We began with a nanobody and its intended target, a DUF4489 domain-containing protein from Bacillota. The nanobody did not yet sit anywhere definite: the prediction could not place it on the target with confidence.

The target sequence: MNSLSKTHSKDDCEPSRKFHKECDVLLKCGNLGSATIPSYSTTPVTVTSLTVNTSRFQNPCTKLEFTSNIAVTAGATAGFTLSFQIFKICTNQLVAVPVGPSFNFNQPTGAAGTDAFTFFVCDCDSCFNDCCTYTVVVTPTGGAGSGSGIVTNATLAAIVVDNTSQCGC

The starting nanobody: QVQLVESGGGLVQAGGSLRLSCAASRSNIFILLMGWYRQAPGKQRELVADIGTYGRAKYADSVKGRFTIARDNAKNTAYLQMNSLKPEDTAVYYCNANYLSLPIVDLWGQGTQVTVSS

Nothing here was measured, since the structures were predicted and the effect of each sequence change was inferred from how the model rated the interface. Residues are numbered sequentially along each chain, without an antibody numbering scheme. Every substitution was made in the nanobody, and each round was compared with the best version so far, the working design.

## Round 1: CDR1 and CDR3

The first round changed Ile29 to Leu in CDR1, along with Tyr99 to Arg, Leu100 to Asp and Ile104 to Val in CDR3. The predicted effect was negative. Two uncharged CDR3 side chains had become charged, but neither version had a dependable placement, so we could not trace the loss to any contact. The starting sequence remained the working design.

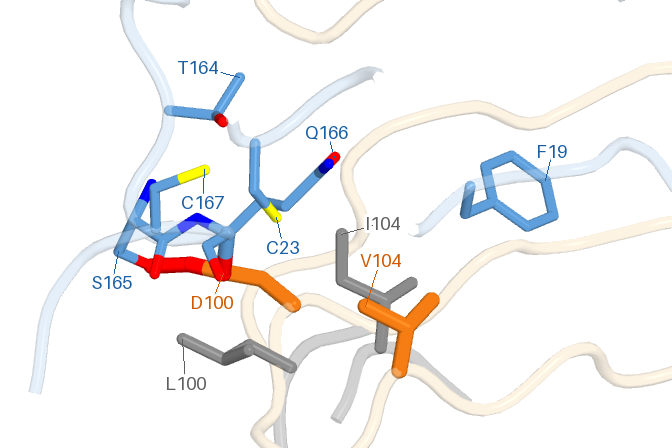
Leu100 to Asp and Ile104 to Val near target Phe19, Cys23 and Thr164 to Cys167, with the old binder laid onto the new pose, old side chains in gray, new ones in orange and target residues in blue. Dashes in these pictures mark polar contacts in a single prediction; only those that persist from model to model count as bonds in the text.

## Round 2: All three loops

Next came Leu32 to Ile and Leu33 to Phe in CDR1, Tyr54 to His in CDR2, and Ser101 to Met in CDR3. This variant was predicted to bind worse. Its position on the target was still uncertain, which left no interface to explain the result, and we set it aside.

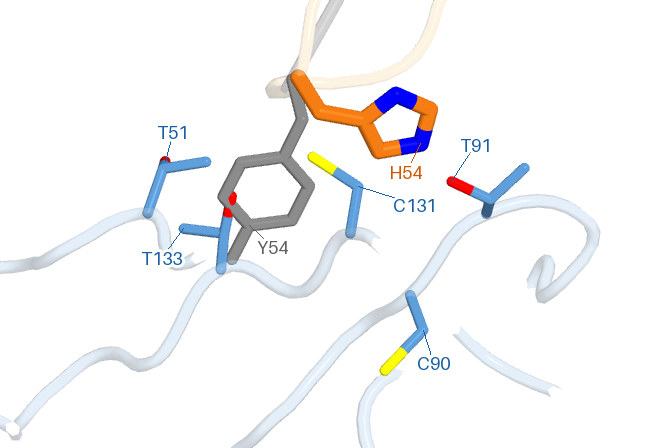
Tyr54 to His near target Thr51, Cys90, Thr91, Cys131 and Thr133, with the old binder laid onto the new pose.

## Round 3: Position 32

Leu32 to Ile was then tried alone, with a negative predicted effect. The swap preserved size and hydrophobicity while moving the side chain's branch closer to the backbone. Without a settled pose, we could not say why that mattered. Leu32 stayed.

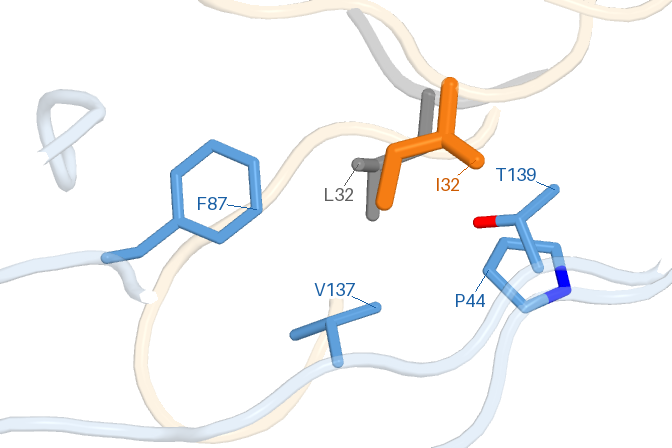
Leu32 to Ile, with target Pro44, Phe87, Val137 and Thr139.

## Round 4: Positions 30 and 50

Pairing Phe30 to Val in CDR1 with Asp50 to Asn in CDR2 gave a nanobody predicted to bind worse. One substitution removed an aromatic ring and the other a negative charge. Neither position had trustworthy contacts before or after, and both substitutions were dropped.

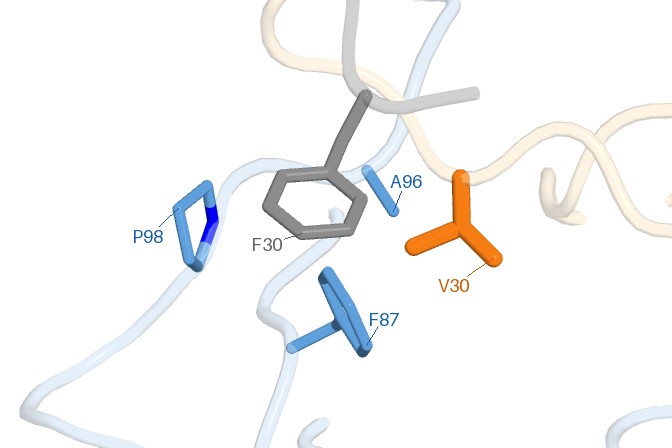
Phe30 to Val, with target Phe87, Ala96 and Pro98.

## Round 5: Position 29

For Ile29 to Glu on its own, the predicted effect was negative. A hydrophobic CDR1 side chain had given way to an acid, which is costly to bury, though the unresolved placement left us unable to tell whether burial was involved. We kept Ile29.

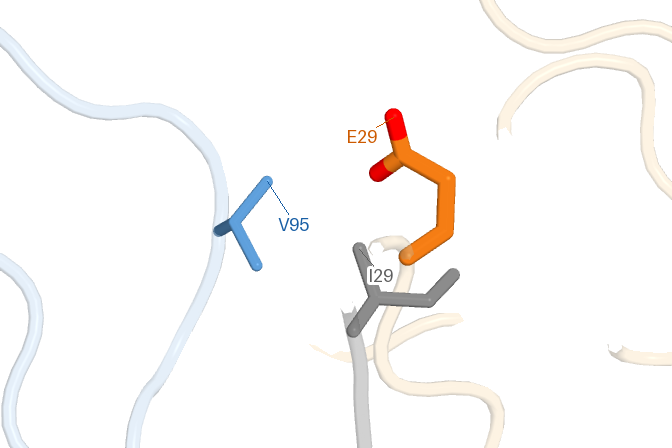
Ile29 to Glu, beside target Val95.

## Round 6: Rings added and removed

This round combined Ile29 to Leu, Phe30 to Trp, Tyr54 to Gly and Leu100 to Phe. The result was predicted to bind worse. Aromatic bulk grew in CDR1 and CDR3 and shrank in CDR2, yet no reliable binding mode emerged to interpret. The working design was still the original.

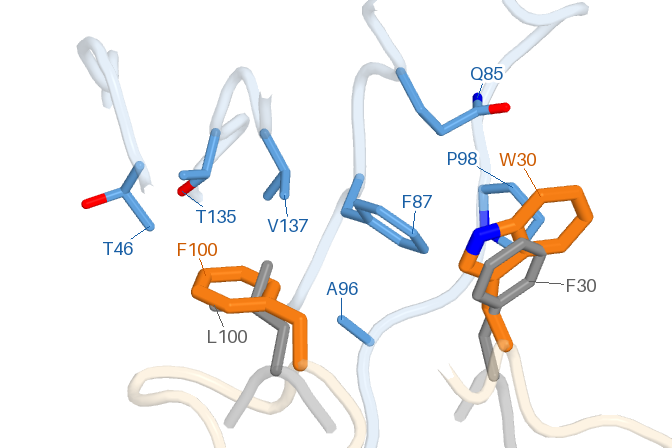
Leu100 to Phe and Phe30 to Trp, with target residues including Gln85, Phe87, Ala96, Pro98 and Val137.

## Round 7: Positions 100 and 102

Two CDR3 residues changed together, Leu100 to Pro and Leu102 to Arg. The predicted effect was strongly positive, and for the first time the nanobody took up a well-defined position.

Where the leucines had no dependable partners, Pro100 now rested against target Phe87 and Ala96 and formed a backbone-to-backbone hydrogen bond with Ala96. Arg102 lay along target Ile89 and Thr133, hydrogen bonding to the threonine. Proline restricts a loop's backbone and offers a compact nonpolar ring, so it may have held CDR3 in a shape suited to this hydrophobic patch. Arginine could cover nonpolar surface with its stem while its tip reached a polar partner. We could not divide the credit between them, and both entered the working design.

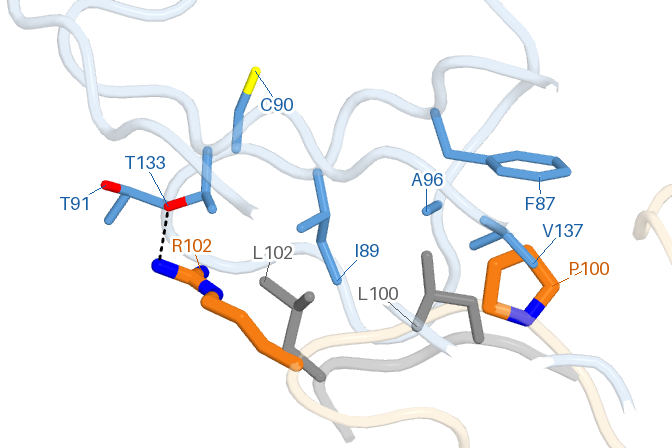
Leu100 to Pro and Leu102 to Arg, with target residues including Phe87, Ile89, Ala96 and Thr133.

## Round 8: Positions 33, 98, 99 and 104

We then saw Leu33 to Phe, Asn98 to Asp, Tyr99 to Phe and Ile104 to Val. Together they were predicted to bind much worse, and the defined pose disappeared.

In the working design, Leu33 had leaned on target Thr42 and Pro44, Asn98 had grazed Pro44, Tyr99 had covered Val95, and Ile104 had met Val45 and Val137. A larger ring at 33 might have crowded the interface, or a charge at 98 might have suited its nonpolar neighbour poorly. The cause could not be isolated, and nothing was kept.

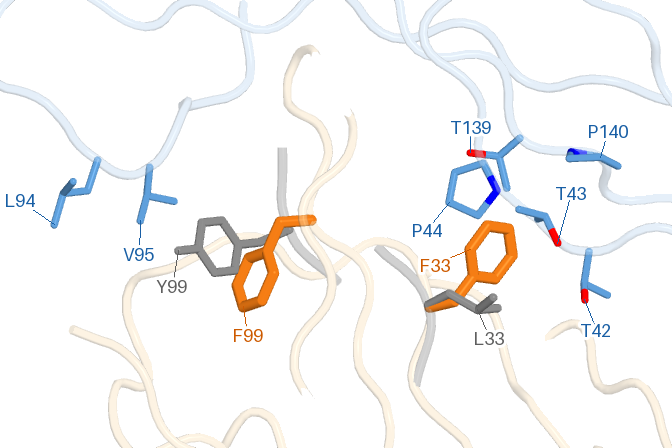
Leu33 to Phe and Tyr99 to Phe, with target residues including Thr42, Pro44 and Val95, the variant laid onto the earlier design's pose.

## Round 9: Position 52

A single CDR2 substitution, Gly52 to Asn, had a positive predicted effect.

Glycine had made no consistent contact. Asparagine hydrogen bonded to the backbone of target Thr42 and Pro140 and sat against Thr139. Its short amide bridged two stretches of the target that lie far apart in sequence, which probably explains the gain. Nearby, the nanobody's Tyr54 picked up target Thr139, while its Arg56 left Gly142 and Gly143 and its Lys58 left Thr42. Asn52 was carried forward.

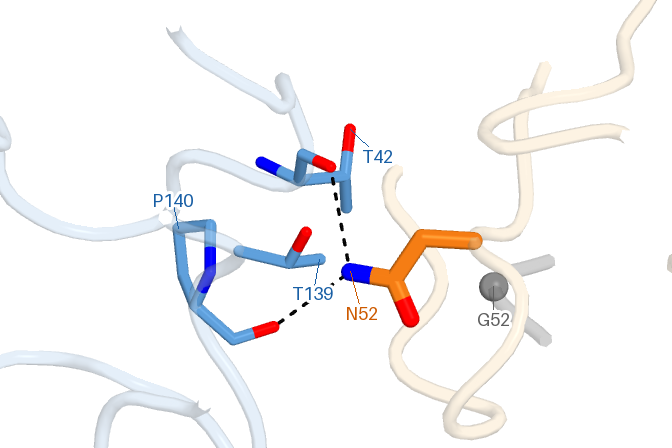
Gly52 to Asn, with target Thr42, Thr139 and Pro140.

## Round 10: Positions 30, 54, 98 and 104

The substitutions here were Phe30 to Pro, Tyr54 to Trp, Asn98 to Gly and Ile104 to Arg. Their predicted effect was strongly negative, with no reliable placement remaining.

Phe30 had lain against target Phe87 and Pro98. Tyr54 had hydrogen bonded to Ser83 while contacting Thr139 and Thr141. Asn98 and Ile104 had only brushed the region around target Pro44. Replacing the two well-engaged aromatics seemed the likelier problem, since proline lacks phenylalanine's reach and tryptophan lacks tyrosine's hydroxyl, but that remained an inference. The working design was unchanged.

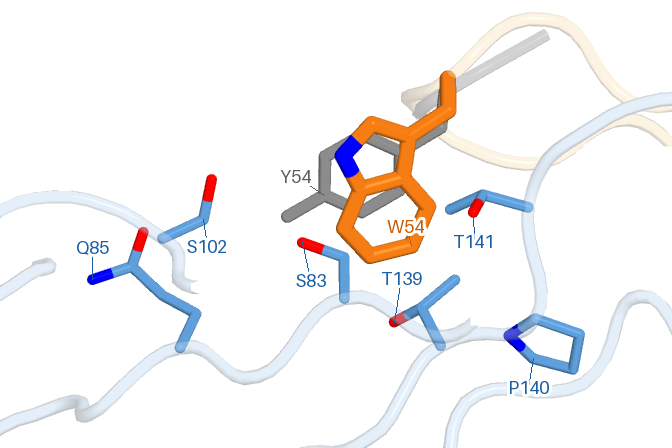
Tyr54 to Trp, with target residues including Ser83, Thr139 and Thr141, the variant laid onto the earlier design's pose.

## Round 11: Positions 26, 50, 98 and 99

With Arg26 to Lys, Asp50 to Asn, Asn98 to Leu and Tyr99 to Asn, the nanobody was predicted to bind far worse. Once more the model could not position it.

Arg26 and Asn98 had been marginal contacts, at target Val95 and Pro44 respectively. Asp50, however, had hydrogen bonded to target Thr42, and Tyr99 had rested on Val95. Neutralising the acid may have weakened that bond, and a small polar residue at 99 would offer valine little cover. The whole set was discarded.

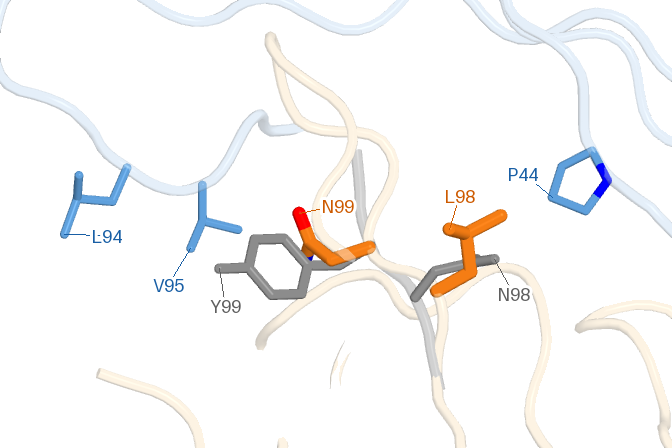
Tyr99 to Asn and Asn98 to Leu, with target Pro44, Leu94 and Val95, the variant laid onto the earlier design's pose.

## Round 12: CDR2 and CDR3

This round brought Thr53 to Val and Ala57 to Thr in CDR2, with Asn98 to Leu and Pro103 to Leu in CDR3. The combination was predicted to bind better.

Positions 53 and 103 had no consistent target partner in either form, and position 57 still only skimmed target Thr42. The visible difference was at 98, where leucine settled against target Pro44, which asparagine had merely grazed. The nanobody's Ile104 also gained Pro44 and Val45, although Arg102 lost its packing against Thr133.

Better hydrophobic cover for Pro44 was a plausible explanation. Still, Leu98 was never tested alone, and it had not rescued the previous round's combination. All four substitutions joined the working design.

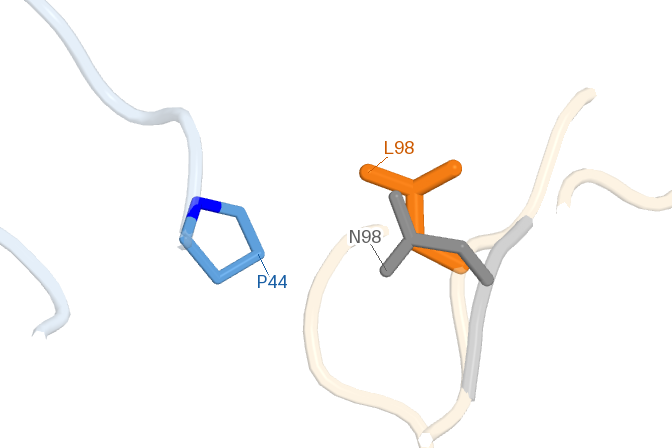
Asn98 to Leu, beside target Pro44.

## Round 13: Positions 52, 54, 98 and 102

Asn52 to Gly, Tyr54 to Phe, Leu98 to Val and Arg102 to Leu followed. The predicted effect was large and negative.

Gly52 gave up both bonds to the target backbone. Phe54 still touched target Ser83 and Thr141, but lost the Ser83 hydrogen bond and the Thr139 contact. The shorter Val98 scarcely reached Pro44, and Leu102 met Thr133 instead of Ile89. The nanobody's Arg56 also lost its hold on target Pro140 and the Thr141 backbone, while Lys58 regained Thr42. The thinning of CDR2's hydrogen bonds probably contributed, consistent with round 9. We retained the working design.

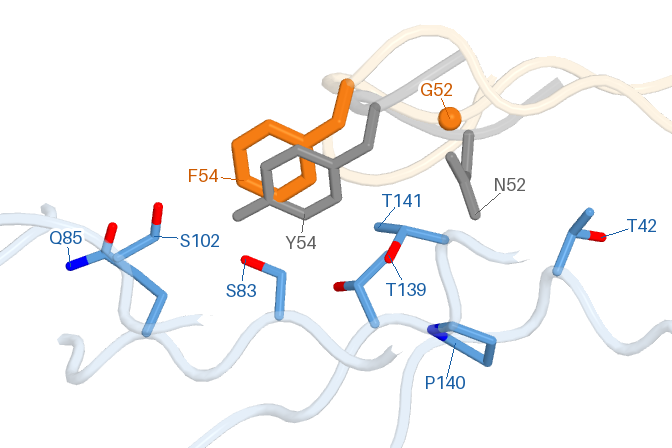
Tyr54 to Phe and Asn52 to Gly, with target residues including Thr42, Ser83, Thr139, Pro140 and Thr141.

## Round 14: Positions 29, 56, 101 and 106

Ile29 to Val, Arg56 to Lys, Ser101 to Gly and Asp106 to Glu left predicted binding essentially unchanged.

Val29 kept the contact with target Val95. Like arginine, Lys56 lay along target Thr42, Pro140 and Thr141 and bonded to the Ser41 backbone, though it traded a bond to the Thr141 backbone for one to Ser146. Gly101 lost serine's bond to the backbone of target Leu94, and position 106 had no regular contact either way. These positions seemed to have some latitude, but with no gain the variant was not adopted.

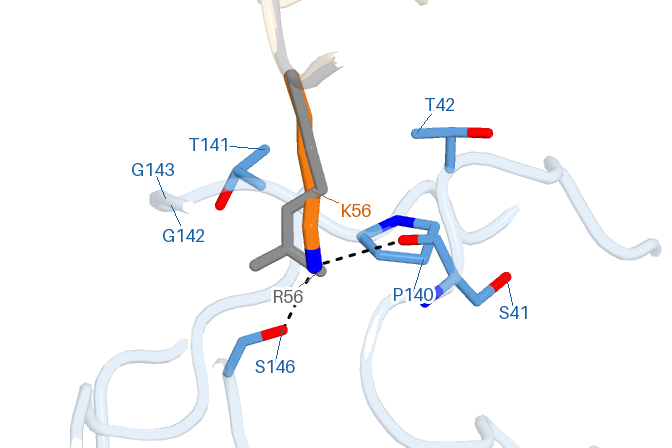
Arg56 to Lys, with target residues including Ser41, Thr42, Pro140, Thr141 and Ser146.

## Round 15: Positions 30 and 32

In CDR1, Phe30 to Tyr and Leu32 to Ile had a roughly neutral predicted effect.

Tyr30 met target Phe87 and Pro98 just as phenylalanine had, suggesting room for the hydroxyl. Ile32 held on to target Pro44 and Phe87 but no longer reached Val137. The same substitution had been unfavourable in round 3, so its effect apparently depended on the surrounding sequence. Phe30 and Leu32 remained.

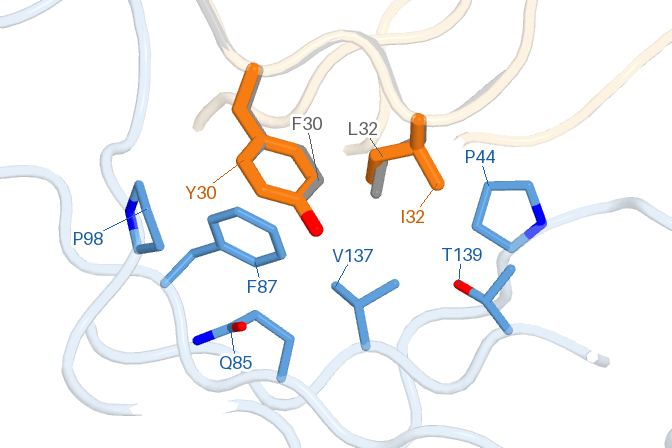
Leu32 to Ile and Phe30 to Tyr, with target residues including Pro44, Phe87, Pro98 and Val137.

## Round 16: Positions 52, 54, 102 and 104

This variant carried Asn52 to Ser, Tyr54 to Asn, Arg102 to Gln and Ile104 to Leu. It was predicted to bind much worse.

In CDR3, Gln102 preserved the contact with target Ile89, and Leu104 those with Pro44 and Val45. In CDR2, Ser52 lost both backbone bonds and only brushed target Thr139, while Asn54 kept Thr141 alone. The nanobody's Arg56 shifted from target Ser41 and Pro140 toward Gly142 and Gly143, Leu33 lost Thr42, and Lys58 gained it. That pointed to CDR2, where polarity without the original length and shape seemed insufficient. The variant was set aside.

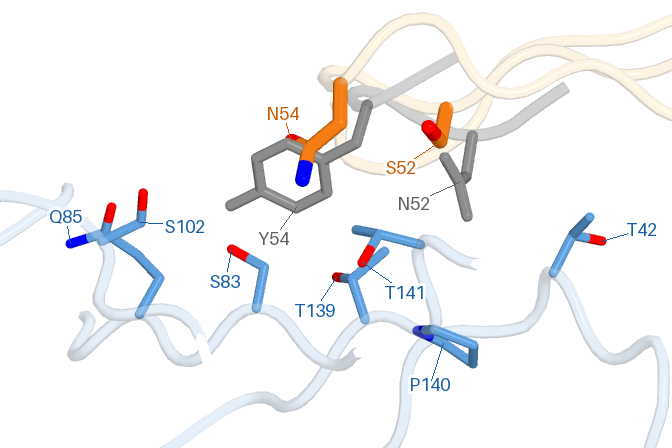
Tyr54 to Asn and Asn52 to Ser, with target residues including Thr42, Ser83, Thr139, Pro140 and Thr141.

## What the predictions favoured

The best design overall came from round 12, and it was predicted to bind far better than the start, with a confidently modelled interface. It carried Pro100 and Arg102 from round 7, Asn52 from round 9, and Val53, Thr57, Leu98 and Leu103 from round 12.

Its sequence: QVQLVESGGGLVQAGGSLRLSCAASRSNIFILLMGWYRQAPGKQRELVADINVYGRTKYADSVKGRFTIARDNAKNTAYLQMNSLKPEDTAVYYCNALYPSRLIVDLWGQGTQVTVSS

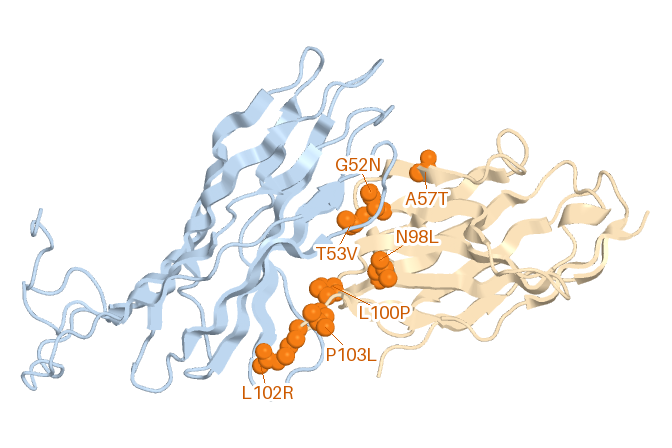
The whole final complex, with the target in pale blue, the nanobody in pale orange and side chains that differ from the start as orange spheres.

The predictions favoured a binder that served two kinds of surface. On the target's hydrophobic surface, they favoured proline at nanobody position 100 against Phe87 and Ala96, together with arginine at 102 along Ile89. Around these sat an aromatic at 30 against target Phe87 and Pro98, aliphatic side chains at 32, 33, 98 and 104 around Pro44, and Ile29 and Tyr99 over Val95.

On the more polar surface, they favoured well-placed hydrogen bonds from CDR2. Asparagine at 52, bridging the backbone of target Thr42 and Pro140, had the most direct support. Beside it were Tyr54 bonding to target Ser83, Asp50 bonding to Thr42, and a long basic residue at 56 reaching the Ser41 backbone.

Conservative swaps at 29, 30, 32 and 56 were tolerated once the pose was established. The predictions argued against shortening Asn52 and, less directly because those substitutions came in groups, against replacing Tyr54 or Asp50, removing the aromatic rings at 30 or 99, enlarging Leu33, or putting charge beside target Pro44.